A tyrosine on one of the target's strands sits at the heart of this binding site, with the light-chain loops of an antibody gathered around it. The target is a DUF5659 domain-containing protein from Clostridium, possibly just one domain of it, and the binder is an antibody Fv. Structures and outcomes here are model predictions, so experiments may show otherwise.

Target sequence: MNNLNEKYYSVHSLMLANAITFITGLKPMKFDDVNREDKKVFSFEKTEELIEAMNILNEAKNKLRR

Starting design: VH: QVQLVQSGAELKKPGASVKLSCKASGYTFTSHDMSWVKQATGQGLEWIGEINPETGAAYYNEKFKGRATLTADKSTSTAYMELRSLRSEDSAVYFCARQDEDSFFDIWGTGTTVTVSS VL: DIQMTQSPSSLSASVGDRVTITCKASDHVFGYLAWYQQKPGQAPRLLISGASVLDTGVPSRFSGSGTGKDYTLTISSLQPEDFATYYCQQSFSYPFTFGGGTKVEIK

The predicted pose of the binder on its target:
């Protein structure tokens, strides 16, 4: 569990997970959320590419949402 | 118009339980998750947990697991938090808060003061 | 757990001052960051969501910025009604966590 948290970010939004895959081609591991039984979690490796992708998506969302 | 109205102040002894209510109005109760947040006197904010009022699915901060229970009654648009085995450090104001899609708390309840004293 | 470290814990300022409050996360929260204002005896009020998006009805003198782990709330010209305690909160990872708060007081 701790090793996975050191190597992976857990993305809880399907829309965000799909957006990451769309712009990078990275594919997540998909799990049932151990914390929320009614949700899925999408795990991506903690890489510079992933961090950059998530920052780009956040900046785009902020610009378009204001 | 959107409101979360919480139950009144509670005075409890150590070891007792308390069940707080949070009545929602002005929006579709089941369309947003509901969080509960603790604020001890002169202290910061601490997240207790959340519930999906449509499904009843809940998740708890580890610090409150085993003592806190979150429930929701769709027919009355009311969320509840029960805290068991009360201790003096449970003395605090407890807020319910509506979550938006990104789990930010866009509407907060009025707060319920719980005092635990012997 | 992601720790949120807020600085300063308190500050004194005059009406008209520019006030800057910072919030540092122990791991990336990728803009899943809110700012709340709380006055004594009241519930917190959402000011900013998504690190930089003003909530409805929040005056434009409030602004938020930041990416990754480092976030800032700015009040461009402090008004009398802005003396309050401010909290950041991350919602990227369970459990959701708050900064320790920044009390803005009258100089």
């Amino acid at each position: 569990m701790n090793n996975l948290n050191e190597k992976y970010y857990s993305v809880h939004s399907l829309m965000l997970a799909n957006a990451i895959t769309f712009i990078t081609g990275l594919k997540p591991m998909k799990f049932d959320d151990v914390n929320r039984e009614d949700k899925k979690v999408f795990s991506f490796e903690k890489t510079e590419e992933l961090i950059e992708a998530m920052n780009i998506l956040n900046e785009a969302k902020n610009k378009l949402r204001r | 118009q959107v409101q979360l109205v919480q139950s009144g102040a509670e005075l409890k002894k150590p070891g007792a339980s308390v069940k707080l209510s949070c009545k929602a109005s002005g929006y579709t109760f089941t369309s947003h998750d509901m969080s509960w947040v603790k604020q001890a006197t002169g202290q910061g904010l601490e997240w207790i947990g959340e519930i999906n009022p449509e499904t009843g699915a809940a998740y708890y901060n580890e610090k409150f697991k085993g003592r806190a229970t979150l429930t929701a009654d769709k027919s009355t648009s009311t969320a509840y938090m029960e805290l068991r085995s009360l201790r003096s450090e449970d003395s605090a104001v407890y807020f319910c808060a509506r979550q938006d899609e990104d789990s930010f708390f866009d509407i907060w309840g009025t707060g319920t003061t719980v005092t635990v004293s012997s | 757990d992601i720790q949120m470290t807020q600085s300063p814990s308190s500050l004194s300022a005059s009406v008209g001052d520019r006030v800057t409050i910072t919030c540092k996360a122990s791991d990336h929260v990728f803009g899943y960051l809110a700012w709340y204002q709380q006055k004594p005896g009241q519930a917190p009020r959402l000011l900013i969501s998504g690190a930089s998006v003003l909530d409805t009805g929040v005056p434009s003198r409030f602004s938020g910025s930041g990416t990754g782990k480092d976030y800032t709330l700015t009040i461009s010209s402090l008004q009398p009604e802005d003396f309050a305690t401010y909290y950041c909160q991350q919602s990227f990872s369970y459990p959701f966590t708050f900064g320790g708060g920044t009390k803005v007081e009258i100089k």

Numbering is sequential along each chain, not by an antibody scheme. That tyrosine is target Tyr9. In the starting model, light-chain Asp27 hydrogen-bonds to it, while light-chain His28, Phe30 and Phe92 lie against it and the helical target residues Ile51 or Met54. The heavy chain faces a charged target loop: heavy-chain Asp33 and Glu50 pair with target Arg36, and heavy-chain Asn52 and Thr55 hydrogen-bond to target Asp38. Each mutant is made from, and compared with, the best design so far, called the working design.

We begin with heavy-chain p.Tyr59Asn and light-chain p.Phe92Tyr. The modelled interaction gets much stronger. In CDR-H2, Asn59 rests against target Asn35 and Arg36, as the tyrosine did. In CDR-L3, Tyr92 keeps target Tyr9, trades Met54 for Ser10, and hydrogen-bonds to the Ser10 backbone, plausibly through its added hydroxyl. Light-chain Phe30 gains a backbone hydrogen bond to target Asn58, while light-chain Tyr32 leaves target Leu16. Neither edit can claim the credit alone, and both enter the working design.

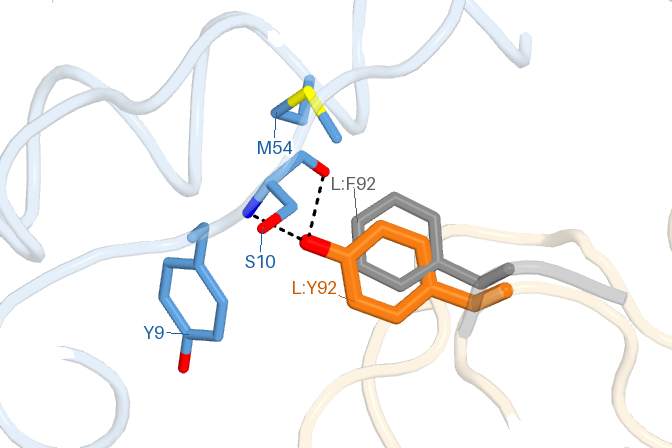
Light-chain p.Phe92Tyr beside target Tyr9, Ser10 and Met54, with the old side chain gray, the new one orange and target residues blue, as in all close-ups. Here and below, any dashes link polar atoms that lie close in one sampled model; the text goes by what most predictions agree on, which may be fewer bonds.

Next is light-chain p.Tyr32Arg, in CDR-L1. It comes out far behind in the prediction. The tyrosine now lies against target Asn58, whereas arginine finds no lasting partner. Heavy-chain Asp102 gains a salt bridge to target Arg65, but heavy-chain Thr55 loses target Asp38 and light-chain Tyr92 loses its packing on target Ser10. A flexible, charged chain is probably a poor substitute for a flat ring here.

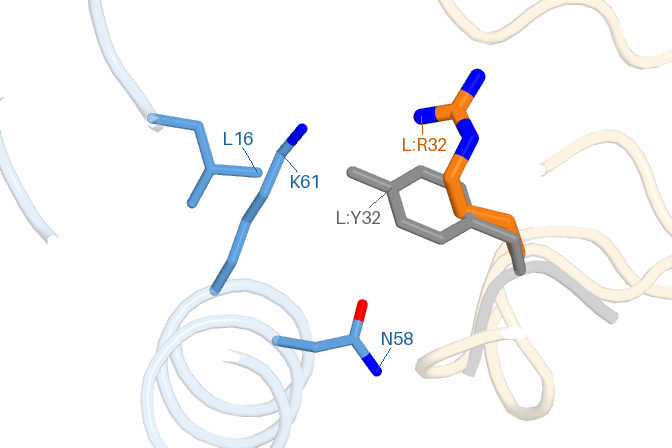
Light-chain p.Tyr32Arg with target Leu16, Asn58 and Lys61.

Heavy-chain p.Glu101Leu is paired with light-chain p.Tyr92Asn, and the modelled interaction gets much weaker. Glu101, in CDR-H3, forms a salt bridge with target Arg65 that leucine cannot make, and asparagine lacks the ring that Tyr92 lays against target Tyr9. The mutant has no reliable binding pose, so its contacts cannot be read.

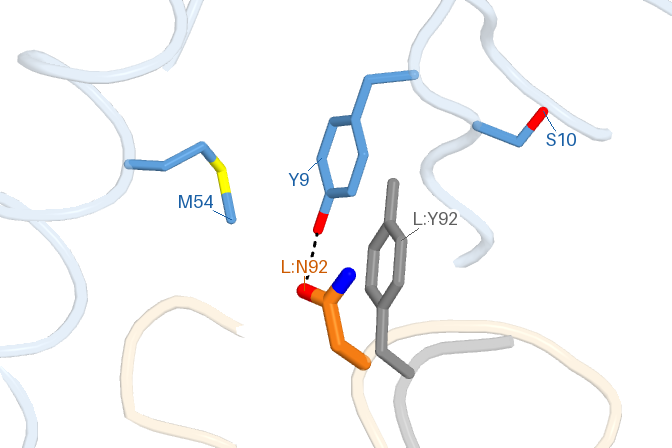
Light-chain p.Tyr92Asn with target Tyr9, Ser10 and Met54.

With heavy-chain p.Ala58Asp and light-chain p.Phe96Tyr, the mutant comes out ahead in the prediction. Heavy-chain position 58 only grazes target Asn35 and Arg36, before and after, and neither light-chain ring makes sustained contact with the target. An acid near Arg36 might help electrostatically, but the contacts do not explain the gain. Both edits join the working design.

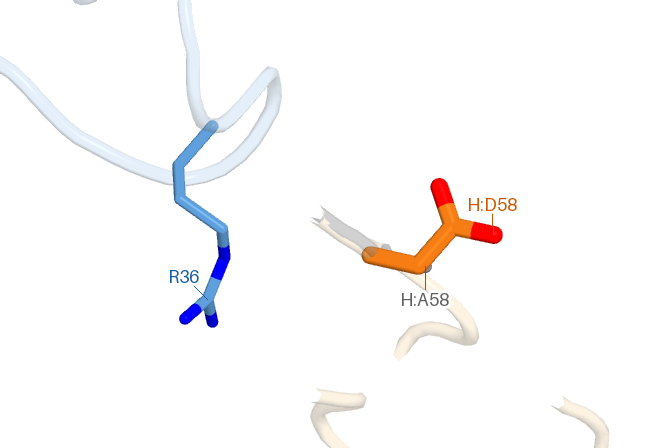
Heavy-chain p.Ala58Asp with target Arg36.

Now take light-chain p.Gly50Leu together with light-chain p.Tyr92Asn. The modelled interaction is far weaker. Leu50, in CDR-L2, preserves the backbone hydrogen bond to target Asn62. Asn92 touches and hydrogen-bonds to target Tyr9 but no longer reaches Ser10. Light-chain Asp27 and His28 also lose Tyr9, and light-chain Tyr32 loses target Asn58. The surrounding network seems to loosen, though either edit could be responsible.

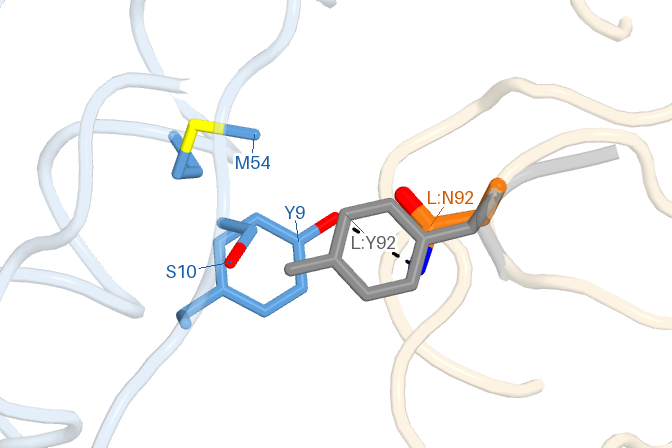
Light-chain p.Tyr92Asn with target Tyr9, Ser10 and Met54.

Combining heavy-chain p.Asn52Asp with light-chain p.Tyr92Phe puts the mutant far behind in the prediction. Asp52 gives up the hydrogen bond to target Asp38 and merely brushes target Arg36. An amide can donate a hydrogen bond to a carboxylate, whereas a second carboxylate tends to repel it. Heavy-chain Thr55 loses Asp38 as well. Meanwhile Phe92 returns to target Tyr9 and Met54, without the Ser10 backbone bond, so both edits plausibly cost something.

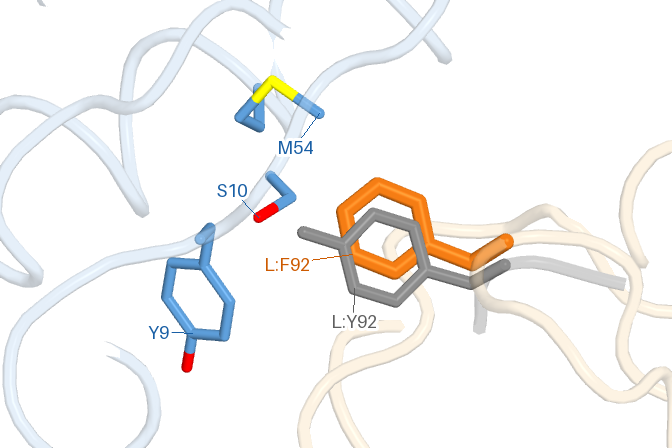
Light-chain p.Tyr92Phe with target Tyr9, Ser10 and Met54.

Under heavy-chain p.Glu101His alone, the modelled interaction gets weaker. The salt bridge to target Arg65 disappears, and histidine makes no stable contact in its place. The negative charge is probably what makes glutamate useful here.

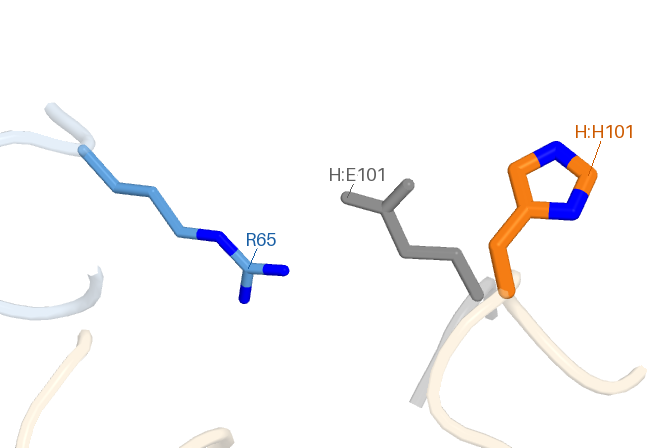
Heavy-chain p.Glu101His with target Arg65.

The mutant carrying light-chain p.Phe30Leu and p.Tyr92Gly falls far behind in the prediction. Leu30, in CDR-L1, still meets target Tyr9, Ile51 and Met54, but loses the backbone bond to Asn58. Gly92 hardly reaches Tyr9, and light-chain Asp27 and His28 let go of it too. Light-chain Ser52 gains a hydrogen bond to target Asn62. Removing both rings probably leaves Tyr9 poorly enclosed.

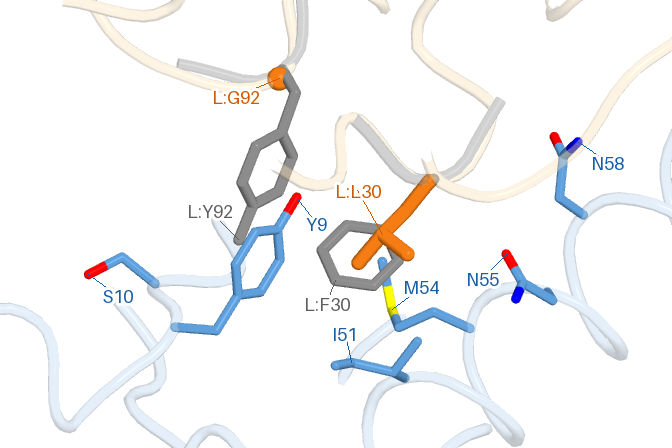
Light-chain p.Phe30Leu and p.Tyr92Gly with target Tyr9, Ser10, Ile51, Met54, Asn55 and Asn58.

For heavy-chain p.Asn52Arg with light-chain p.Phe30Ser, the modelled interaction weakens sharply. No dependable pose emerges. Arginine could in principle pair with target Asp38, but it is much longer than the asparagine bonded there. Serine offers little to the hydrophobic patch of target Tyr9, Ile51 and Met54. These possible causes cannot be separated.

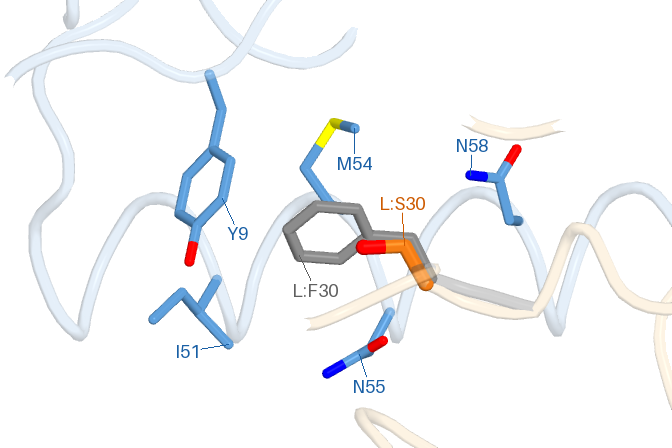
Light-chain p.Phe30Ser, overlaid on the working design's pose, with target Tyr9, Ile51, Met54, Asn55 and Asn58.

Light-chain p.Gly50His, by itself, lands far behind in the prediction. Glycine binds target Asn62 through its backbone, but with histidine the complex cannot be placed with confidence. This close approach to the helix may leave little room for a side chain. Leucine kept the bond earlier, though that mutant also fared poorly.

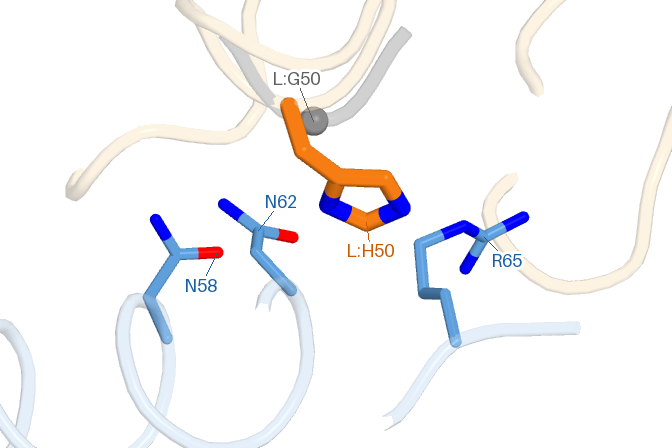
Light-chain p.Gly50His with target Asn58, Asn62 and Arg65.

Heavy-chain p.Glu101Ile and light-chain p.Phe30Met together make the modelled interaction much weaker. Again the pose is too uncertain to interpret. Isoleucine cannot form the salt bridge to target Arg65, and methionine, although hydrophobic, lacks the rigid face that phenylalanine presents to target Tyr9, Ile51 and Met54. Either change may contribute.

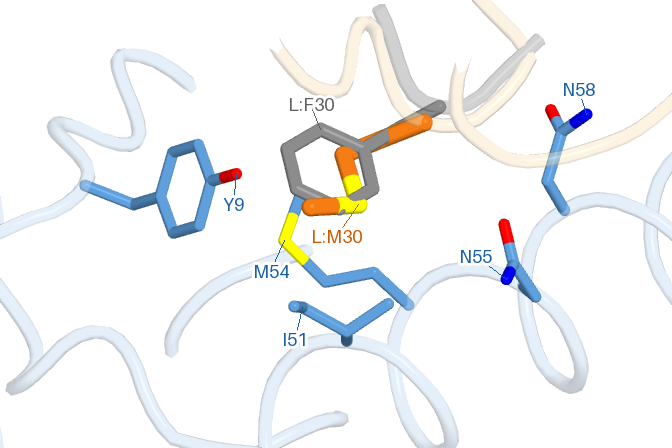
Light-chain p.Phe30Met with target Tyr9, Ile51, Met54, Asn55 and Asn58.

Consider heavy-chain p.Asn59Lys, which comes out far behind in the prediction. Lysine keeps the packing against target Asn35 and Arg36 and even adds a hydrogen bond to Asn35. The contacts alone do not account for the loss, but a positive charge beside Arg36 is a likely penalty. An extra hydrogen bond need not mean a better design.

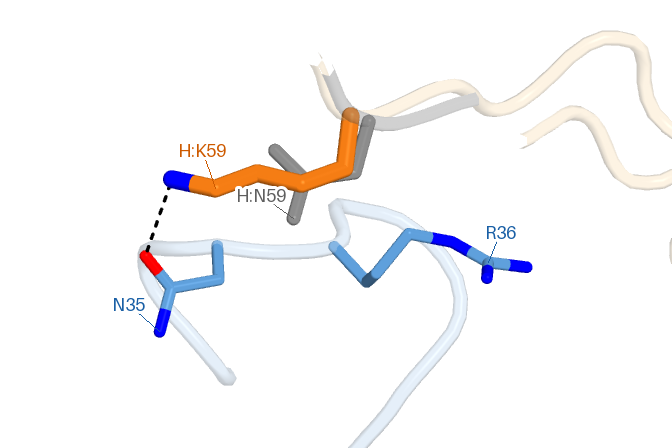
Heavy-chain p.Asn59Lys with target Asn35 and Arg36.

When heavy-chain p.Glu50Leu accompanies light-chain p.Tyr32Ala, the modelled interaction gets far weaker. Leu50, in CDR-H2, still touches target Arg36 but cannot balance its charge as glutamate did, and Ala32 loses the contact with target Asn58. Light-chain Tyr94 picks up a hydrogen bond to Arg36, while heavy-chain Glu101 parts from target Arg65. Both edited positions lose an interaction, so the blame may be shared.

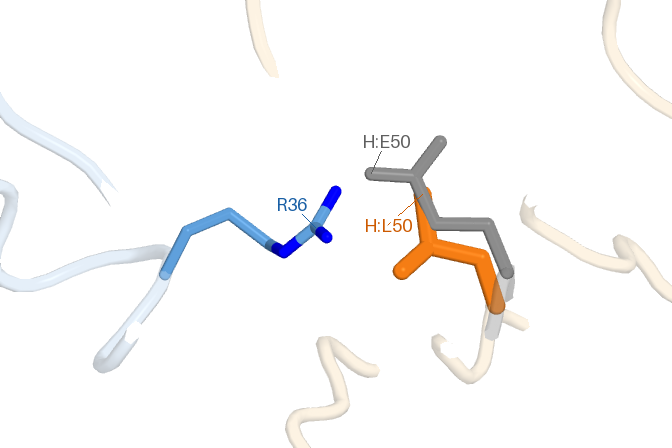
Heavy-chain p.Glu50Leu with target Arg36.

Heavy-chain p.Asn59Tyr restores the starting residue, alongside light-chain p.Val53Ile. This mutant trails by a wide margin in the prediction. Tyr59 meets the same target residues as asparagine, Asn35 and Arg36. In CDR-L2, valine lies against target Asn62 and Arg66, whereas isoleucine contacts Arg65 instead, and light-chain Tyr32 loses target Asn58. The result is consistent with a preference for asparagine at heavy-chain 59, but does not isolate it.

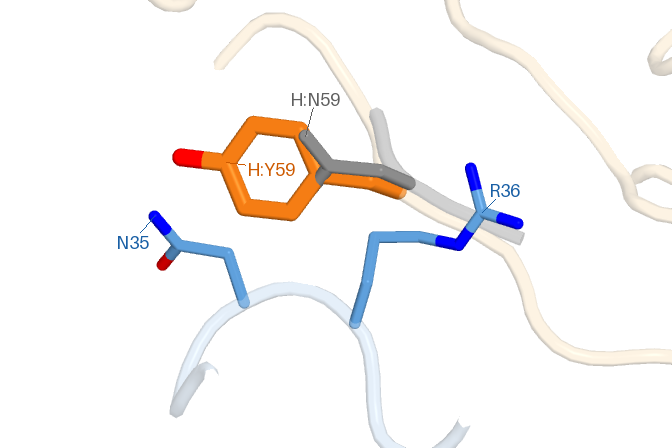
Heavy-chain p.Asn59Tyr with target Asn35 and Arg36.

With light-chain p.Tyr92Arg alone, the modelled interaction weakens. Arginine retains contact with target Tyr9 and the hydrogen bond to the Ser10 backbone, but no longer packs against Ser10. The bond by itself is apparently insufficient. Of the residues tried here, only tyrosine combines it with an aromatic ring.

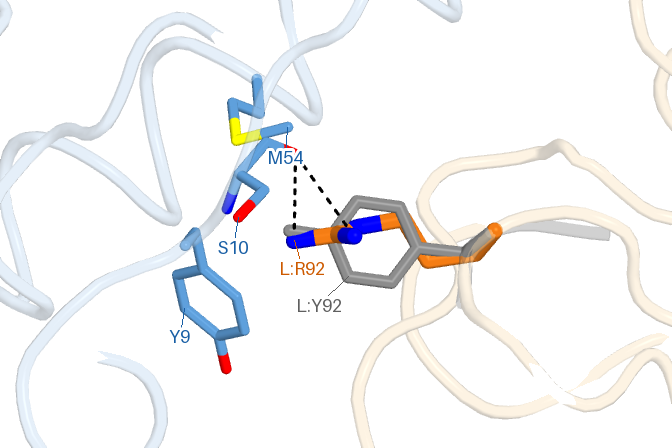
Light-chain p.Tyr92Arg with target Tyr9, Ser10 and Met54.

The CDR-H2 edit heavy-chain p.Ala57Asn comes out far behind in the prediction. Alanine nestles against target Glu37 and Asp38, while asparagine keeps only Asp38. Light-chain Tyr94 also loses its packing on target Arg36. The larger side chain may keep this target loop from seating closely.

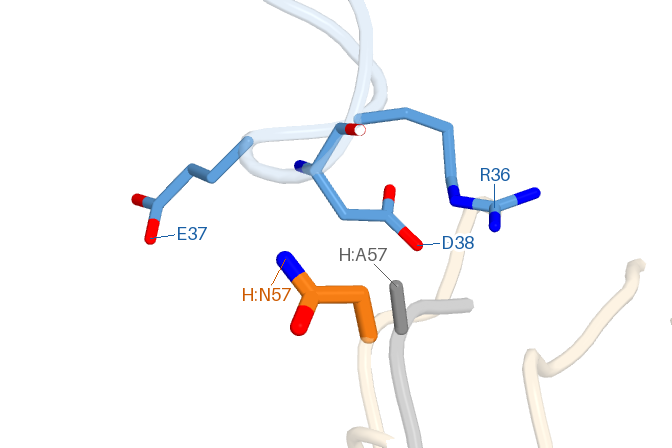
Heavy-chain p.Ala57Asn with target Arg36, Glu37 and Asp38.

Turning to light-chain p.Gly31Leu, in CDR-L1, the modelled interaction gets stronger. Glycine has only a glancing contact with target Asn62, whereas leucine lies against target Asn55 and Glu59, a helical turn apart. It probably fills vacant space, since even polar residues offer carbon surfaces for packing. The edit enters the working design.

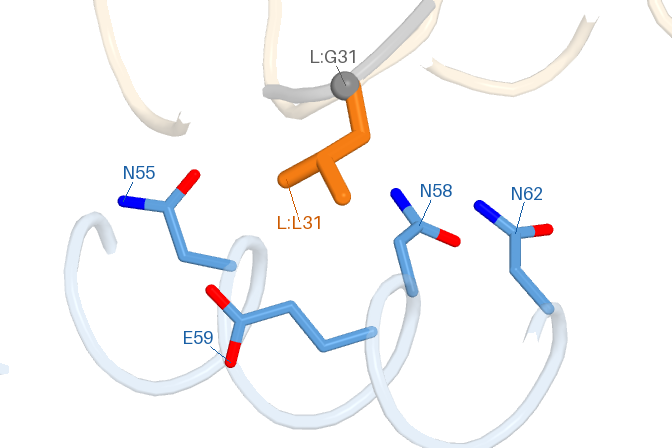
Light-chain p.Gly31Leu with target Asn55, Asn58, Glu59 and Asn62.

Light-chain p.Phe30Leu, now on its own, comes out behind in the prediction. Leucine keeps target Tyr9 and Met54 but loses Ile51 and the backbone bond to Asn58. The pose shifts: light-chain Leu31 reaches target Met54 and light-chain Tyr32 reaches target His12, while heavy-chain Asp102 loses target Lys61 and light-chain Asp27 loses its bond to Tyr9. The phenylalanine ring seems to help hold the whole binder in position.

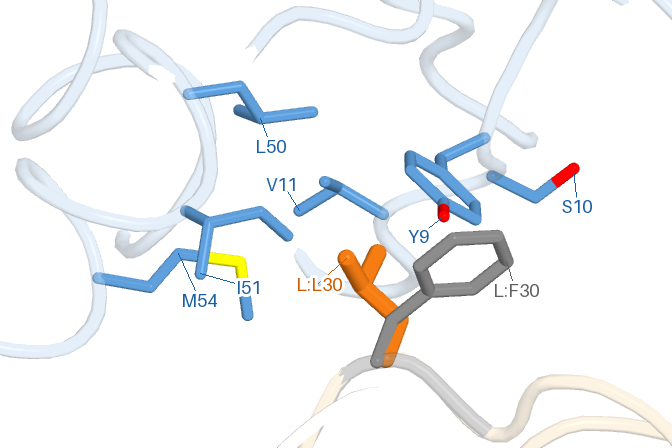
Light-chain p.Phe30Leu, with the working design overlaid on the mutant's pose, beside target Tyr9, Ser10, Val11, Leu50, Ile51 and Met54.

The best design overall carries heavy-chain p.Ala58Asp and p.Tyr59Asn with light-chain p.Gly31Leu, p.Phe92Tyr and p.Phe96Tyr. It comes out far ahead of the starting design in the prediction, with a confidently modelled interface.

Final design: VH: QVQLVQSGAELKKPGASVKLSCKASGYTFTSHDMSWVKQATGQGLEWIGEINPETGADNYNEKFKGRATLTADKSTSTAYMELRSLRSEDSAVYFCARQDEDSFFDIWGTGTTVTVSS VL: DIQMTQSPSSLSASVGDRVTITCKASDHVFLYLAWYQQKPGQAPRLLISGASVLDTGVPSRFSGSGTGKDYTLTISSLQPEDFATYYCQQSYSYPYTFGGGTKVEIK

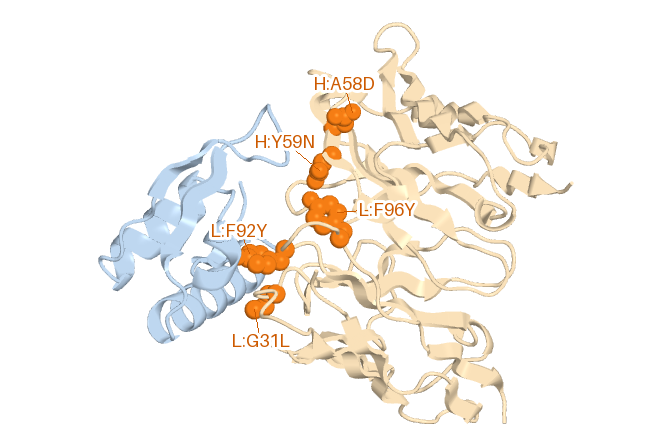
The whole final complex, with the target pale blue, the binder pale orange and side chains that differ from the start shown as orange spheres.

What does this target want from a binder? Around target Tyr9, the predictions favor aromatic rings: light-chain Phe30 across Ile51 and Met54, and light-chain Tyr92 bonded to the Ser10 backbone, supported by light-chain Asp27 and His28. Along the target helix, they favor light-chain Leu31 against Asn55 and Glu59, Tyr32 against Asn58, and Gly50 close to Asn62.

At the charged target loop, the favored design places acids, heavy-chain Asp33 and Glu50, against Arg36, and hydrogen-bond donors, heavy-chain Asn52 and Thr55, against Asp38. Beside them it keeps heavy-chain Ala57 small and Asn59 neutral. In CDR-H3, Asp102 pairs with target Lys61, and glutamate is preferred to histidine at heavy-chain 101, although its bridge to target Arg65 is not among the final model's contacts.

The predictions argue against replacing the rings at light-chain 30, 32 and 92, adding bulk at light-chain 50 or heavy-chain 57, and placing a positive charge beside target Arg36. Where an edit was tested only in combination, as at heavy-chain 50 and 52, keeping the existing residue is the more tentative advice.